Ranking Minibinder Edits Against a Hemerythrin Domain Protein

The target is the hemerythrin HHE cation binding domain-containing protein from Actinomycetes.

Target sequence: MPGFLHRFRRPALSAREQLARLSSVLDRAAAVAPETETAVRACGAAGDVPGAIGHAGSELVSTYHRLREELNSIPVDRERAPLADEIGRLLQYHQWLMRTAVQLAFSLNQDPRREAMRRRLDGVGPPAARLQALRDQVAERLRSEP

Starting binder sequence: MTPLEKFKAMLAGLTPSELVKFLKEVVAKNAGNGKVVSFYNDAVANQDASDGLSVLEDLETIFDILMA

Folding the sequences together gives this model.
């Protein structure tokens, strides 16, 4: 019955189709990254953090989760696998940081240790710059390929 | 707006300290509701877990319990 299993296989994506799908994920991640930067910094700011920041952060966490699910659905070949893996690590880092920032800022237990931890939040850092650079790199590859 | 969206909008203007105070007041007012009390006790017990809820999520969950 070997031919039976082939009836359920998805068509392979071309290299260009793979890059286009990966670029779409990167574009959407890059588009929300400034909001994540703002929300993470706000969670670490001195003084009171308004509930609106917590709502914005939770929406961003959901956005990164959906982007990771979409990324995982893209069939990539061996040549694109390292790129997909790096995108995945960047999405996971942004999601984790945003969720951690919300948990620290909007904790039931507001002891001095949590306060000190949230005050160490200082934006996203180098992963944010890498995300933008990778997005630009992939977009250029798409424009330059036939 | 849905009732939940209206509730979330009200919470948007509150600080963490105000949210915690409000949560405790809502739980105290509903101390006879076993689902509310059980949820609150679990939220306190699990607040340090990697999948622990924020106080905003705690309030939204209690809202859903009370509206059921």
């Amino acid at each position: 019955m070997p031919g039976f299993l082939h009836r359920f296989r998805r068509p392979a994506l071309s290299a260009r189709e793979q890059l286009a799908r990966l670029s779409s994920v990167l574009d959407r991640a890059a588009a929300v990254a400034p909001e994540t930067e703002t929300a993470v910094r706000a969670c670490g700011a001195a003084g009171d953090v308004p509930g609106a920041i917590g709502h914005a952060g939770s929406e961003l966490v959901s956005t990164y989760h959906r982007l990771r699910e979409e990324l995982n659905s893209i069939p990539v070949d061996r040549e694109r696998a390292p790129l997909a893996d790096e995108i995945g690590r960047l999405l996971q880092y942004h999601q984790w940081l945003m969720r951690t920032a919300v948990q620290l800022a909007f904790s039931l237990n507001q002891d001095p240790r949590r306060e000190a931890m949230r005050r160490r939040l200082d934006g996203v850092g180098p992963p944010a710059a890498r995300l933008q650079a990778l997005r630009d790199q992939v977009a250029e590859r798409l424009r330059s390929e036939p | 707006m849905t009732p939940l969206e209206k509730f979330k909008a009200m919470l948007a203007g509150l600080t963490p300290s105000e949210l915690v105070k409000f949560l405790k007041e809502v739980v105290a007012k509903n101390a006879g509701n076993g689902k509310v009390v059980s949820f609150y006790n679990d939220a306190v017990a699990n607040q340090d877990a990697s999948d622990g809820l924020s106080v905003l999520e705690d309030l939204e969950t209690i809202f859903d319990i009370l509206m059921a």

Every structure and binding outcome here is computed rather than measured.

The first candidate applies L23F to the starting binder, our initial template, whose Leu23 in helix 2 rests against target Leu108. If it were built, would it beat the template at binding? Probably not; it is predicted to fall far short. No reliable binding arrangement emerges, perhaps because the aromatic ring is too bulky for the space leucine fills.

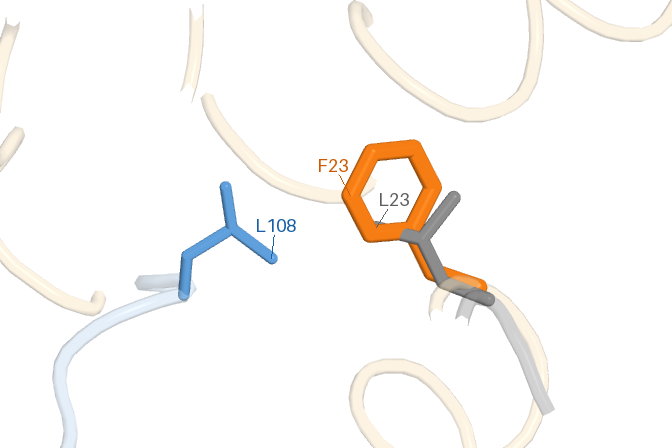
L23F is overlaid on the template's pose, with the old side chain gray, the new one orange and target Leu108 blue. Each close-up shows one of several predicted models, with close polar atoms joined by dashes; the discussion ignores those that don't recur across predictions.

Binder Ala43, in helix 3, only grazes target Leu108. Which binds more strongly, A43R or the template? The template does, by a wide predicted margin. The candidate cannot be placed on the target with confidence, and a long, charged arginine probably fits poorly beside this hydrophobic residue.

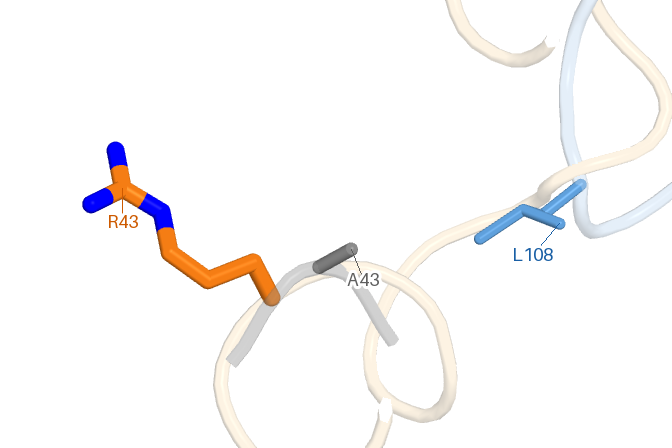
A43R is overlaid on the template's pose beside target Leu108.

Binder Leu11, in helix 1, lightly contacts target Gly51 and His55. Does L11I compromise binding? Yes, predicted binding is weaker, and the bound position becomes uncertain. Isoleucine branches closer to the backbone, which may disturb how the helix packs.

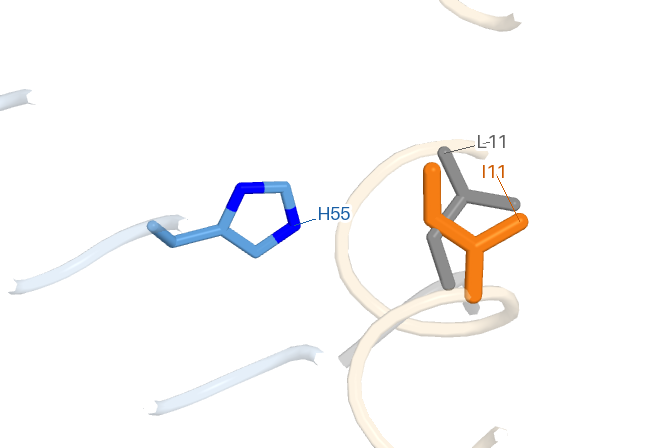
L11I is shown with target His55.

Binder Glu57, in helix 4, just reaches target Arg99. How would you describe the impact of E57D on binding? Strongly negative, according to the prediction, with no dependable pose. Aspartate keeps the charge but is one carbon shorter, so reach toward the arginine may matter.

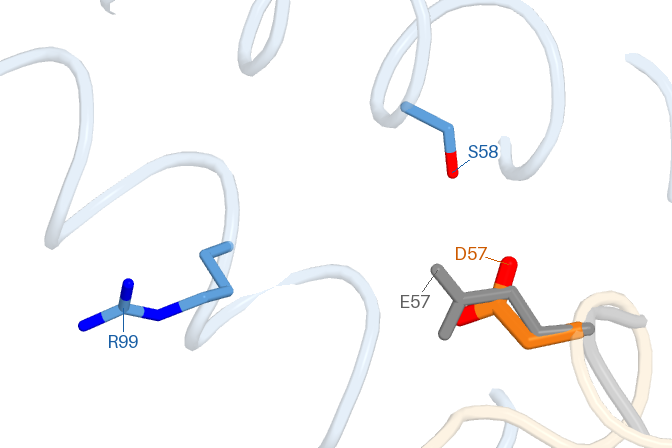
E57D is shown with target Ser58 and Arg99.

Binder Ser54, in the loop before helix 4, brushes target Val102 and Phe106. Could S54T weaken the interaction? Unlikely; it is expected to strengthen it greatly. Thr54 nestles against target Val102, Gln103 and Phe106, and its extra methyl group probably fills a gap while the hydroxyl is retained. This candidate becomes the template.

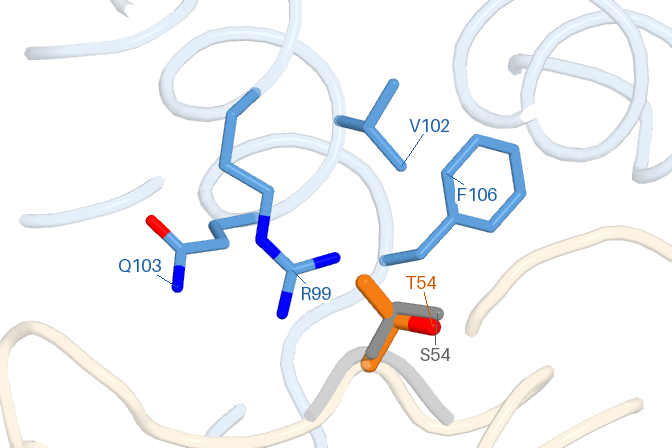
S54T is shown with target Arg99, Val102, Gln103 and Phe106.

Binder Ala12, in helix 1, lies against target Ala52 and makes backbone hydrogen bonds with target Gly51 and Ala52. Would an A12D candidate outperform the template? Probably not; its computed binding is far weaker. No convincing complex forms, which suggests that such a close backbone approach leaves little room for a carboxylate and its surrounding water.

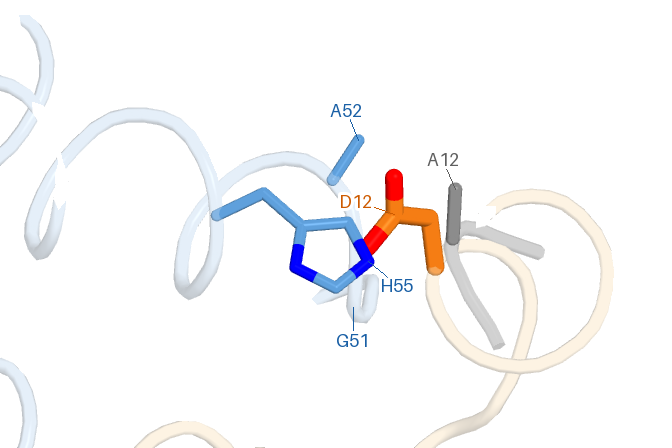
A12D is overlaid on the template's pose near target Gly51, Ala52 and His55.

A43L puts a hydrophobic side chain where binder Ala43 skims target Leu108. How does it rank against the template? The template is predicted to bind far more strongly. Leu43 still hardly meets target Leu108, and hydrogen bonds from binder Gln47 to target Asn109 and from binder Ser50 to target Gln103 disappear. Binder Asp48 gains a backbone hydrogen bond to target Arg114 but approaches the like charge of target Asp111. Since arginine and leucine both fare poorly here, size is the likely problem.

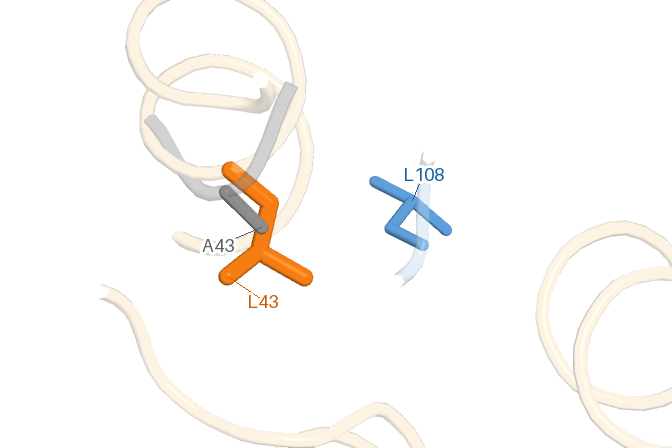
A43L is shown with target Leu108.

A12P replaces the binder alanine whose backbone pairs with target Gly51 and Ala52. Is binding compromised? Yes, severely so in the prediction, and the binder has no trustworthy placement. Proline lacks an amide hydrogen and probably distorts helix 1 where it meets the target.

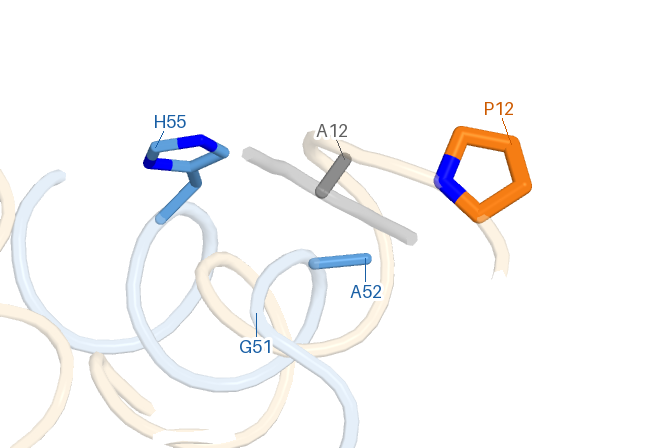
A12P is overlaid on the template's pose near target Gly51, Ala52 and His55.

Binder Val44, in helix 3, has only a glancing contact with target Leu108. What impact does V44T have on binding? A large negative one is predicted, and the pose is uncertain. Threonine has nearly the shape of valine, so the likely cost is a hydroxyl in a nonpolar setting.

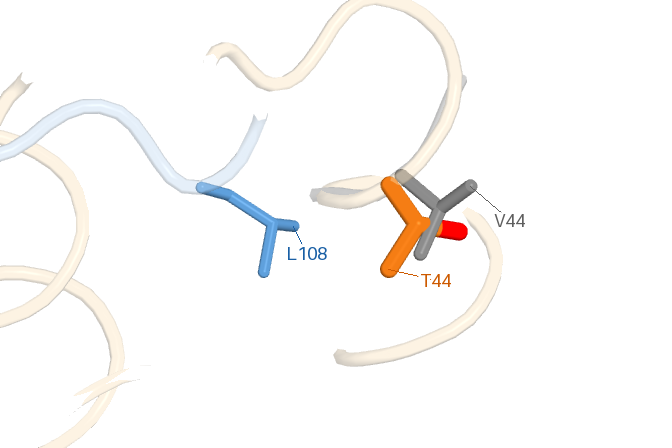
V44T is overlaid on the template's pose beside target Leu108.

Binder Gln47, in a loop, leans on target Leu108 and Asn109 and hydrogen bonds to the latter's backbone. Could Q47E weaken the interaction? Yes, it is expected to weaken it greatly. Yet Glu47 keeps those contacts and adds a salt bridge to target Arg114, so the contacts do not explain the result.

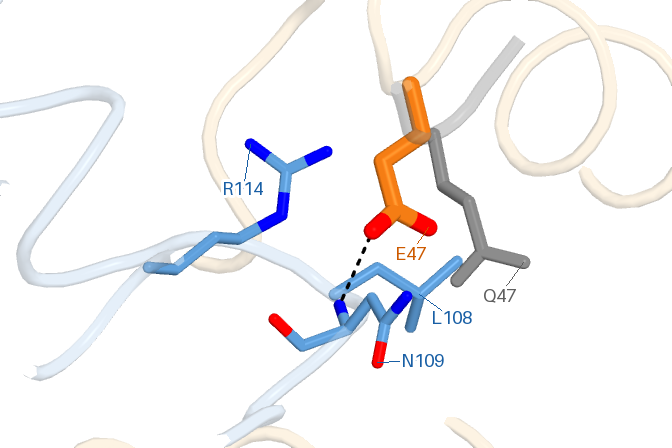
Q47E is shown with target Leu108, Asn109 and Arg114.

Binder Pro16, at the start of helix 2, sits against target Val49 and Phe106. Assuming P16S were built, would it beat the template? Most likely, yes; modelled binding improves. Ser16 keeps the Phe106 contact and hydrogen bonds to the Val49 backbone through both its own backbone and its side chain. Binder Thr15 and Ser17 gain hydrogen bonds to target Asp48, and binder Tyr40 meets target Leu108. Binder Lys8 loses its hold on target His55, and binder Ala12 its bond to target Gly51. Serine supplies hydrogen bond donors that proline lacks, which probably outweighs these losses. The template now carries S54T and P16S.

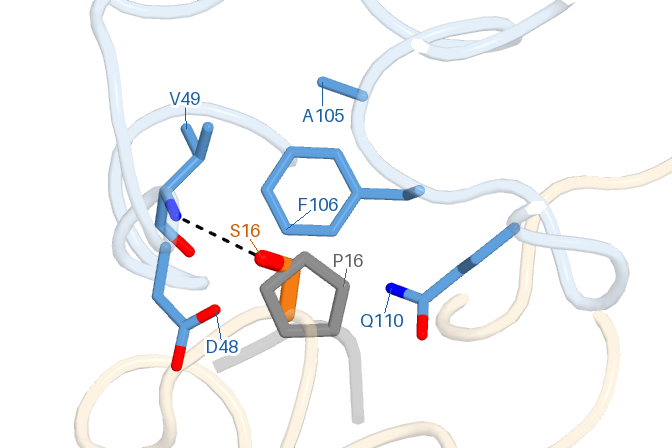
P16S is shown with target Asp48, Val49, Ala105, Phe106 and Gln110.

Binder Leu14, in a loop, shares a backbone hydrogen bond with target Gly51. Which binds more strongly, L14M or the template? Neither; they look equivalent in the prediction. Met14 keeps the bond, and binder Ser16 settles against target Val49. A contact made by the backbone plausibly tolerates a similar side chain. The template keeps Leu14.

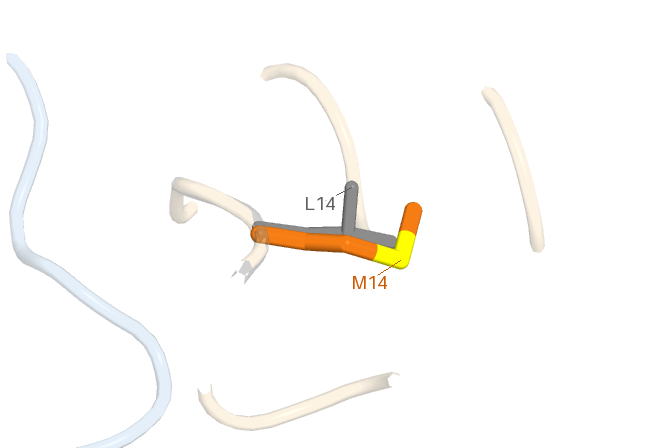
L14M is shown with no target residue close enough to be drawn.

Binder Thr54 fits against target Val102, Gln103 and Phe106. Does returning to serine with T54S compromise binding? Yes, computed binding falls. Ser54 makes only faint contact with target Val102 and Phe106, supporting the idea that the methyl group provides useful packing. Thr54 stays.

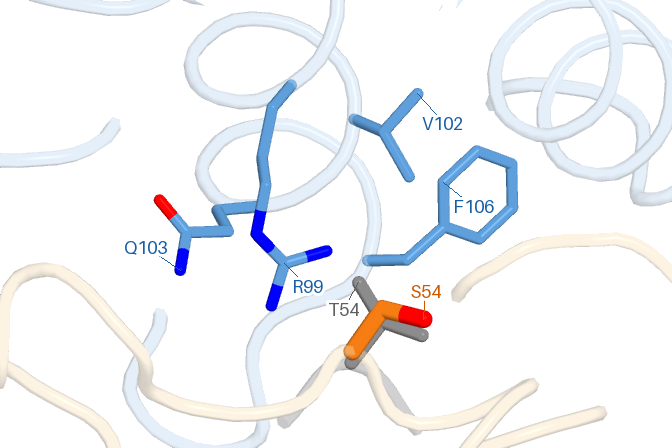
T54S is shown with target Arg99, Val102, Gln103 and Phe106.

Binder Lys8, in helix 1, now only brushes target His55. How would you describe the effect of K8E? Negative, most likely, as predicted binding drops. Glu8 remains in marginal contact, while binder Leu56 no longer rests on target His55. Reversing the charge may unsettle the packing around that histidine.

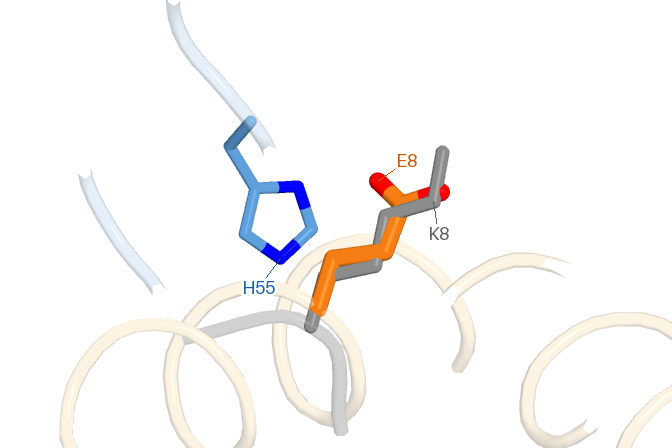
K8E is shown with target His55.

Binder Asp58, in helix 4, has no consistent contact with the target. Could D58V weaken the interaction? Unlikely; it is predicted to strengthen it. Val58 presses against target Leu108, while binder Tyr40 loses that contact. Binder Gln47 trades its contacts with target Asn109 for packing against target Leu108 and a hydrogen bond to target Arg114. Binder Asp48 gains a salt bridge with target Arg113. A nonpolar side chain probably suits the target leucine better than a carboxylate does. D58V joins the template.

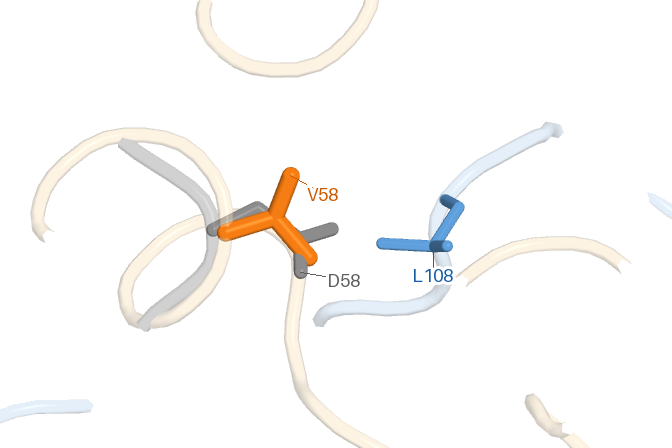
D58V is shown with target Leu108.

V44A trims binder Val44, which still only grazes target Leu108. Would this candidate beat the template? Probably not; they are predicted to be about even. Ala44 keeps the light contact, though binder Asp48 loses its salt bridge with target Arg113. Taken with V44T, tried on an earlier template, this suggests that the position tolerates lost bulk better than added polarity. Val44 stays.

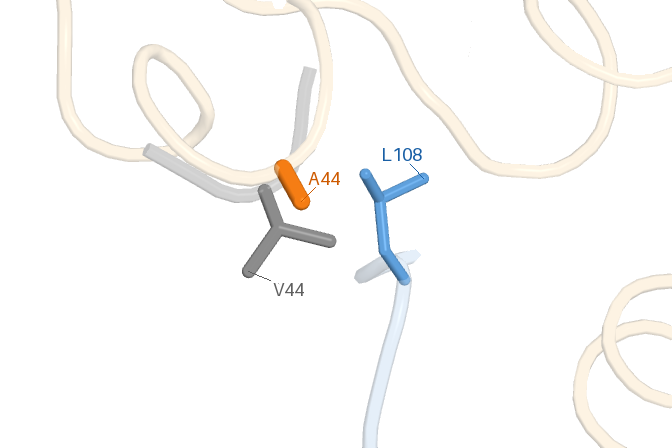
V44A is shown with target Leu108.

The best design overall carries P16S, S54T and D58V, and is predicted to bind far better than the starting binder, with a confidently modelled interface.

Final binder sequence: MTPLEKFKAMLAGLTSSELVKFLKEVVAKNAGNGKVVSFYNDAVANQDASDGLTVLEVLETIFDILMA

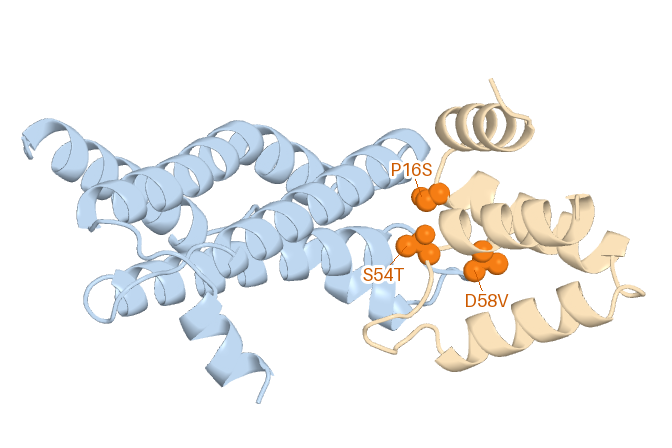
The whole final complex is shown with the target pale blue, the binder pale orange and the side chains changed by P16S, S54T and D58V as orange spheres.

The predictions favor a binder that covers target Phe106 and Leu108 with modestly sized, mostly nonpolar side chains. Binder Leu19, Thr54, Val55 and Leu56 gather around the phenylalanine, while binder Val20, Gln47, Val55 and Val58 meet the leucine. Threonine is preferred to serine at binder position 54, and valine to aspartate at 58.

Around this patch they favor polar contacts. The backbones of binder Ala12 and Leu14 pair with target Ala52 and Gly51, and the small hydroxyl-bearing residues at binder positions 15 to 17 engage target Asp48 and Val49. The backbones of binder Ser50 and Gly52 hold target Gln103. Acidic side chains complete the interface, with binder Asp48 facing target Arg113 and Arg114, binder Glu57 reaching target Arg99, and binder Glu60 bonding to target His55.

On the binder, the predictions disfavor extra bulk at 23 and 43, aspartate or proline at 12, isoleucine at 11, threonine at 44, a shorter acid at 57, and glutamate at 8 or 47, even though the last of these adds a salt bridge.